# An antibody Fv against a DUF488 family protein

The target was a DUF488 family protein from Arthrobacter, possibly a single domain of it, and the binder was an antibody Fv. All structures and binding effects described here were computed, and none was measured. Residues are numbered sequentially along each chain.

Target: MAGIGGVTPSQLRLQRIYAEPDGGFRVLVDRLWPRGMSKARAELDEWFKDAAPSTELREWFGHRPERWEGFTRRYLQELENNDAVVDFAAQCAGRPETVLLFGARNEQENEAVVLRDYLLGRNLT

Starting design: VH: EVQLQQSGPELVQPGASVKISCKTSGYLVILYWIHWVKQSHGKSLEWIGGIYPLYGTTSYKQSFKDKATLTVDKSSSTAYMELNSLTSEDSAVYYCATGGFEYWGQGTLVTVSA VL: DILLTQSPAILSVSPGERVSFSCRASQSIRDSIHWFQQRINGSPRLLIEYANELASGIPSRFSGSGSGTDFTLTINSVESEDIADYYCQQIYSSPTTFGSGTKLEIK

Co-folded model of the target and the binder:
């Protein structure tokens, strides 16, 4: 299925913000600034926190792995009601590559993974 | 809205294998674990395992590690469970579930008879 | 594995009565419990998640309570459509496990 605003998989990459910058249009998608990270080191092009999970949802999740599936469902519901995401997707579709940066240690189960696949509109494809 | 459509009932002989399908539809199902649950006619629900389609990661209950194999075909949006070396104890209804157990398939009856 | 003990095995009540279902865990699972309804020939239906949060589309006569090891599902005023089996499930640790169920009958 086509992504929101026509964005394609090659246009969206995930990277932990603590990793060495390696190109692309660099966007931090966490609501809170990552601990121990300076602006100079981050080399951000944008801090897009308007699609980050709500403070209420982040606190409900509370780093409890057993709540991950519930978190995913609730975060997807927040994204569906978030008009800023549509504009962001259109911007990503206009660039060769956007790198979605996140602070979480778990690189497979974090909010940036959910956001990327939401933007791509994936259904097992 | 997520929907799960399972393959139809199976009547099989002891020692055979069966492969049950669970076709998913709905927005962003790839982000959810797809779980498989056995229900024997003693009314017990028993988790078999799950698969995370985005990365292909599997997790199995220990007692099912040598019995069940979980796969997903992303191009057809279909999850599969294969049960091998069937015995009468494997006769049950099998469900797929996703979205943190909010969405369930209709169930697949497997009957193992001589 | 975490054992969930449901009691009683059968509840028999009249329409309009309040009924409560009990689920006890063999160790603390905090609030990590779900409740399901399963009508005859039907799939499980999520009623309550995380001990006390009503699932989408579920009537407000259903509620859940408890934390730690003792959990309760309550139907404030039973209706004839509530005839079903009811299960608890812990999602605190792998493997996730279910209770043996409580059958609700209407007199």

The Fv lay across a largely helical surface. Heavy-chain CDR-H1 packed around the target's Leu76, Tyr118 and Arg122, while heavy-chain Trp33 and His35 met its Glu69. Light-chain Asp31, Glu49 and Glu53 formed salt bridges with target arginines 64, 67, 73 and 74, and light-chain Tyr50 rested against the target's Trp60.

## 1. Light-chain R30E

Arg30 in CDR-L1 packed against the target's Arg64, bringing two positive charges together. In the R30E variant, predicted recognition of the target was far poorer than in the starting design.

No reliable binding pose emerged. Glutamate might have complemented Arg64, but it may instead have been repelled by the target's nearby Glu66.

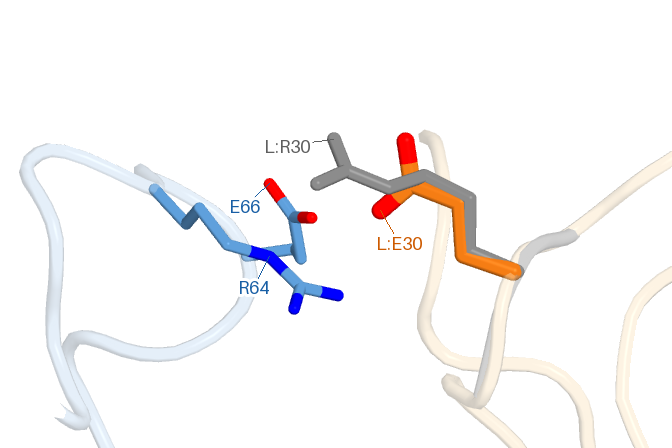
Light-chain R30E, laid onto the earlier pose near target Arg64 and Glu66, with the old side chain gray, the new one orange and target residues blue. Only one of the repeated predictions is pictured each time, with dashes for its possible hydrogen bonds; the text counts only contacts that most of the models share.

## 2. Light-chain E53Q

Glu53 in CDR-L2 hydrogen-bonded to the target's Trp60 and formed a salt bridge with its Arg74. Predicted binding after E53Q deteriorated.

Gln53 made only a hydrogen bond to Arg74, although light-chain Tyr50 gained one to the backbone of target Glu66. The neutral amide was probably a poor substitute for a carboxylate serving two partners.

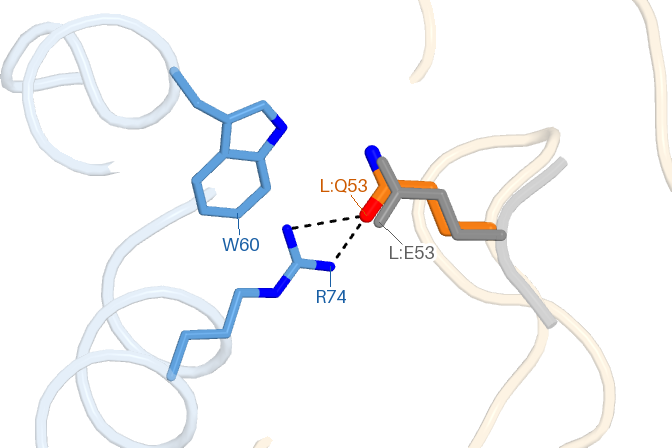
Light-chain E53Q beside target Trp60 and Arg74.

## 3. Heavy-chain L31F/E102V

Leu31 in CDR-H1 touched the target's Leu76, Val113, Val114 and Asp117, and Glu102 in CDR-H3 formed a salt bridge with its Arg73. Computed binding strength for L31F/E102V was higher than for the starting design, and the variant became the best design so far.

Phe31 gave up Val113 but added Thr72 and Tyr118, while Val102 packed on Arg73. Heavy-chain Tyr55 gained a hydrogen bond to the target's Gln108 backbone, and light-chain Arg30 a salt bridge with its Glu66. The ring may have filled the space between helices better, though neither swap could be credited alone.

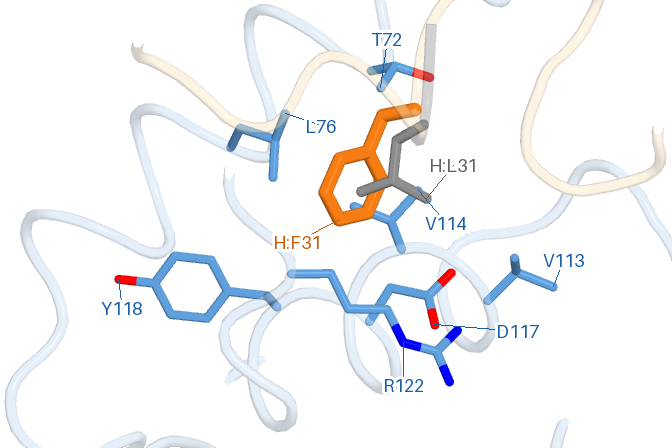
Heavy-chain L31F among target residues including Thr72, Leu76, Val114, Asp117 and Tyr118.

## 4. Heavy-chain V29F

Val29 in CDR-H1 had no lasting contact with the target. In the V29F variant, modelled recognition was poorer than in the best design so far.

Phe29 found no steady partner either, although heavy-chain Leu28 reached target Leu76. The contacts did not explain the decline.

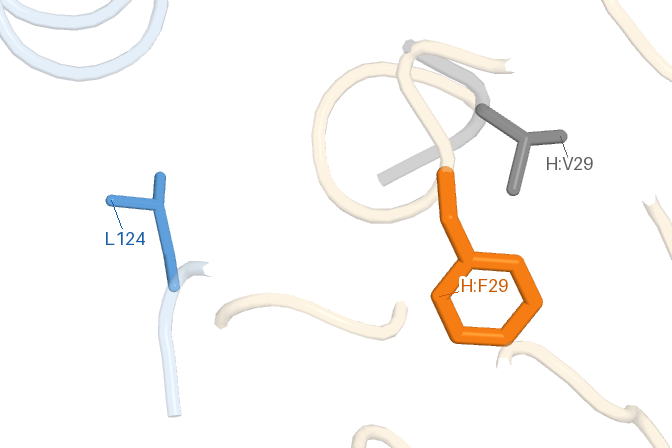
Heavy-chain V29F with target Leu124.

## 5. Heavy-chain Y32F

Tyr32 in CDR-H1 packed on the target's Thr72, Arg73 and Leu76. Built from the best design so far, the Y32F variant was predicted to be neither clearly stronger nor weaker, and it was not carried forward.

Phe32 kept these contacts and added Glu69, to which heavy-chain Trp33 gained a backbone hydrogen bond. The hydroxyl apparently contributed little.

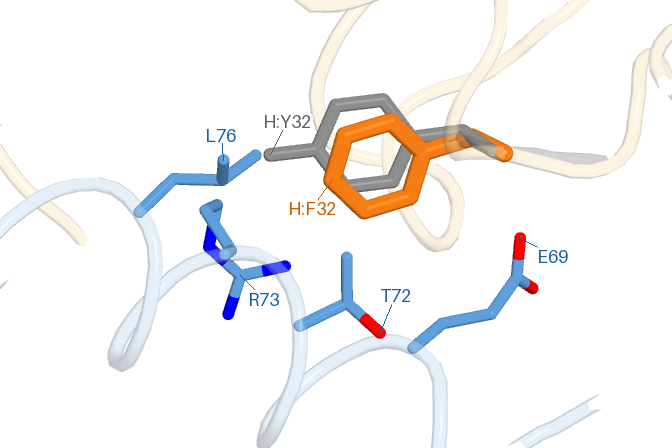
Heavy-chain Y32F against target Glu69, Thr72, Arg73 and Leu76.

## 6. Light-chain I91V

Ile91 in CDR-L3 only grazed the target's Glu66. I91V left expected binding essentially unaltered, and isoleucine was retained.

Val91 made the same marginal contact, suggesting that one methyl group mattered little here.

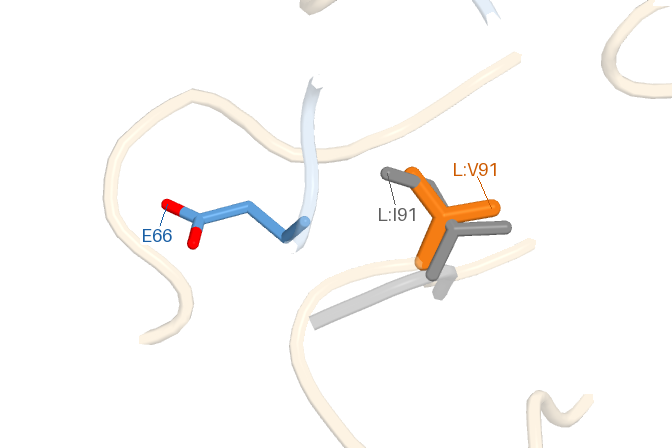
Light-chain I91V near target Glu66.

## 7. Heavy-chain Y55T

Tyr55 in CDR-H2 packed on the target's Gln108 and hydrogen-bonded to its backbone. In the Y55T variant, predicted recognition was poorer than in the best design so far.

Thr55 held no steady contact. It still offered a hydroxyl, but probably lacked the reach and packing surface of tyrosine.

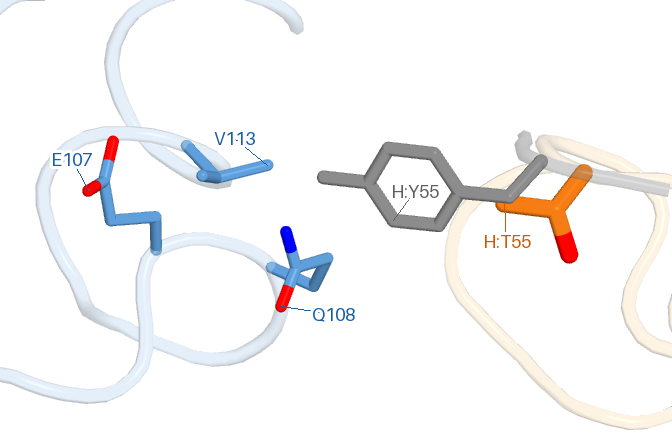
Heavy-chain Y55T near target Glu107, Gln108 and Val113.

## 8. Light-chain Y50K

Tyr50 in CDR-L2 lay against the target's Trp60, Arg67 and Gly70 and hydrogen-bonded to the Gly70 backbone. Modelled binding after Y50K deteriorated sharply.

The variant could not be placed on the target with confidence. The swap removed a broad ring and brought positive charge to an arginine-rich patch, both plausible penalties.

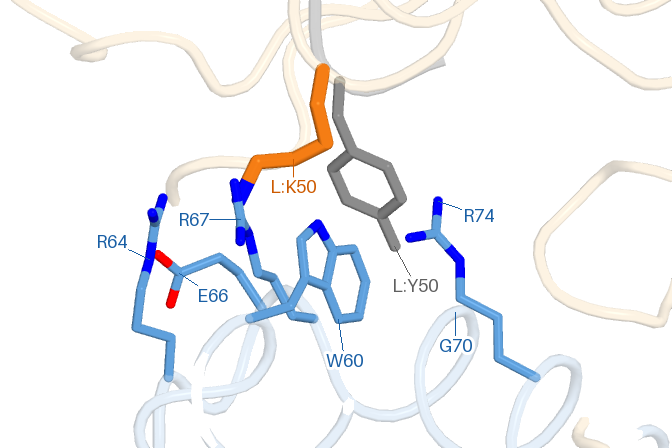
Light-chain Y50K, laid onto the earlier pose, with target residues including Trp60, Arg67, Gly70 and Arg74.

## 9. Light-chain Y50D

Y50D replaced the same tyrosine, seated on target Trp60, Arg67 and Gly70, with a short acid. Computed binding strength was lower than for the best design so far.

Asp50 merely brushed Trp60 and Arg74, and light-chain Glu53 lost its bonds to both. Heavy-chain Gly100 gained a backbone hydrogen bond to target Glu69. Since neither charge could replace tyrosine, its shape and hydrogen bond probably mattered most.

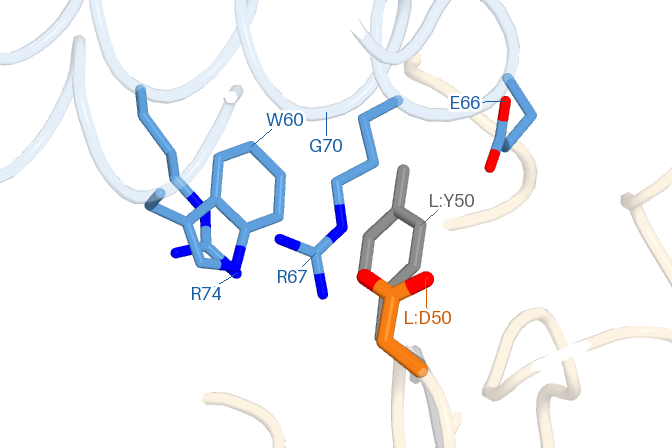
Light-chain Y50D with target residues including Trp60, Arg67, Gly70 and Arg74.

## 10. Heavy-chain I30V/V102P

Ile30 in CDR-H1 packed on the target's Arg122, and Val102 on its Arg73. In the I30V/V102P variant, recognition was predicted to be poorer.

The pose shifted, leaving Val30 in faint contact with target Gly121 and Thr125, and Pro102 with Arg73. Heavy-chain Tyr55 lost its bond to Gln108 and joined Tyr52 in hydrogen-bonding to target Asp117. Looser packing at either swapped position may have outweighed the new bonds.

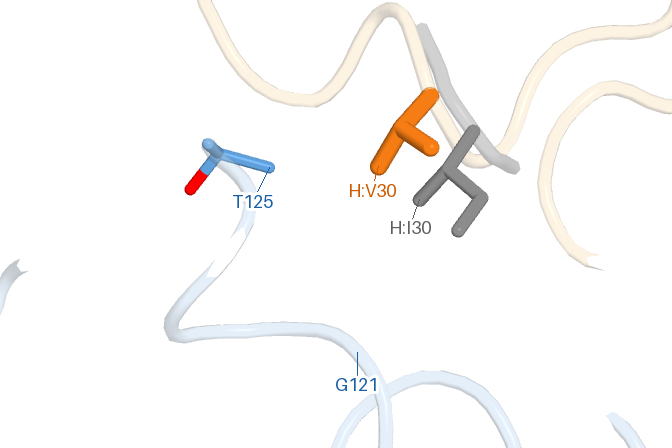
Heavy-chain I30V near target Gly121 and Thr125, with the old binder laid onto the new pose.

## 11. Heavy-chain L28R

Leu28 in CDR-H1 packed on the target's Arg122 and Asn123. Relative to the best design so far, the L28R variant was modelled as the weaker binder.

Arg28 lay against target Gly121 and Leu124 without forming a salt bridge, and heavy-chain Tyr55 lost its bond to Gln108. An unpaired positive charge near Arg122 may have suited this site less than a hydrocarbon side chain.

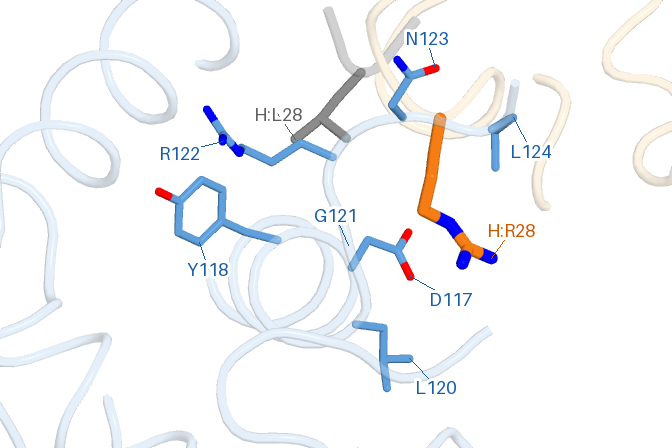
Heavy-chain L28R beside target residues including Gly121, Arg122, Asn123 and Leu124.

## 12. Heavy-chain G99D/V102E

Both positions in CDR-H3 met the target's Arg73, Gly99 through a backbone hydrogen bond and Val102 through packing. G99D/V102E produced weaker predicted binding.

In a shifted pose, neither acid paired with Arg73. Asp99 pressed against target Glu69, heavy-chain Trp33 lost its packing there, and Glu102 had no stable contact. Repulsion from Glu69 was a likely contributor, though the swaps were not separated.

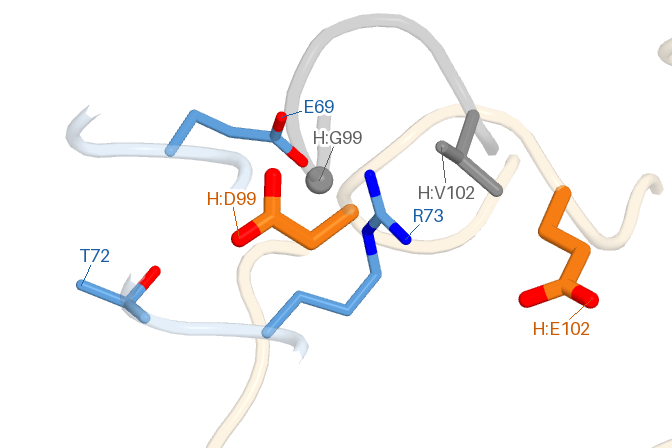
Heavy-chain G99D/V102E with target Glu69, Thr72 and Arg73.

## 13. Heavy-chain L54F

Leu54 in CDR-H2 made only glancing contact with the target's Val113, Asp117 and Arg122. In the L54F variant, computed recognition improved, making it the best design so far.

Phe54 packed on target Asp117, Leu120 and Gly121. Heavy-chain Leu28 gained Leu76 and Glu80, and Phe31 exchanged Val114 for Gly121, while Tyr32 lost Thr72 and Tyr55 its bond to Gln108. Glycine leaves a shallow opening on a helix, which the flat ring probably covered better than leucine.

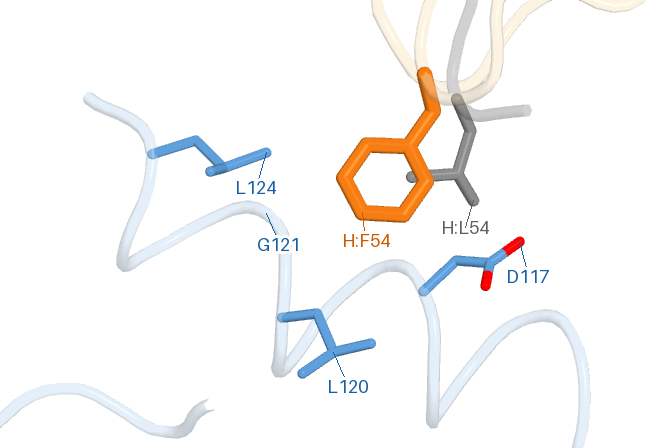
Heavy-chain L54F with target Asp117, Leu120, Gly121 and Leu124, the old binder laid onto the new pose.

## 14. Heavy-chain F31L/F54L

Phe31 packed on the target's Leu76, Asp117, Tyr118 and Gly121, and Phe54 on its Asp117, Leu120 and Gly121. Predicted binding after F31L/F54L deteriorated relative to the best design so far.

The pose moved, Leu31 lacked the Tyr118 and Gly121 contacts, and Leu54 only skimmed the surface. Heavy-chain Tyr52 also lost its hydrogen bond to Asp117. This supported a role for aromatic packing on that helix, without isolating the share of Phe31.

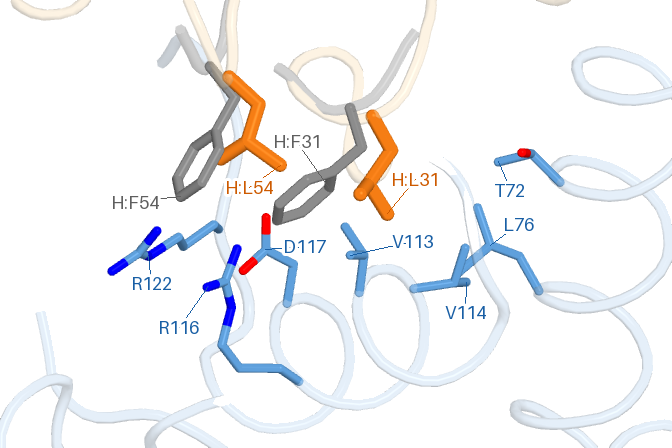
Heavy-chain F31L/F54L with target residues including Leu76, Val114 and Asp117, the old binder laid onto the new pose.

## The resulting design

The best design overall came from step 13 and carried heavy-chain L31F/L54F/E102V. It was predicted to bind far better than the starting design, with a confidently modelled interface.

Final design: VH: EVQLQQSGPELVQPGASVKISCKTSGYLVIFYWIHWVKQSHGKSLEWIGGIYPFYGTTSYKQSFKDKATLTVDKSSSTAYMELNSLTSEDSAVYYCATGGFVYWGQGTLVTVSA VL: DILLTQSPAILSVSPGERVSFSCRASQSIRDSIHWFQQRINGSPRLLIEYANELASGIPSRFSGSGSGTDFTLTINSVESEDIADYYCQQIYSSPTTFGSGTKLEIK

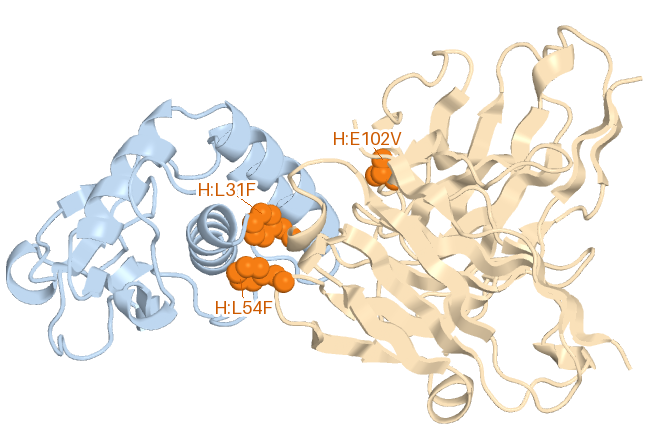
The final complex, with the target pale blue, the binder pale orange and the side chains that differ from the start as orange spheres.

## What the target wanted

On the heavy chain, the predictions favored aromatic packing around target Leu76 and the helix from Asp117 to Gly121. Evidence was clearest for Phe54, while Phe31 and Val102 were favored only as a pair. Position 32 accepted either tyrosine or phenylalanine. Leucine was preferred to arginine at 28, and tyrosine to threonine at 55, where it ultimately hydrogen-bonded to target Arg116 and Asp117. Heavy-chain Trp33 and His35 held Glu69 in the final model but were never varied.

On the light chain, the predictions favored Tyr50 against target Trp60, Arg67 and Gly70, a carboxylate at 53 for Trp60 and Arg74, and Arg30 near Glu66. The untested Asp31 and Glu49 supplied further salt bridges to the target's arginines.

The predictions disfavored either charge at light-chain 50, phenylalanine at heavy-chain 29, and the heavy-chain pairs I30V/V102P and G99D/V102E. They also argued against adding acids near target Glu66 or Glu69, however inviting the neighboring arginines appeared.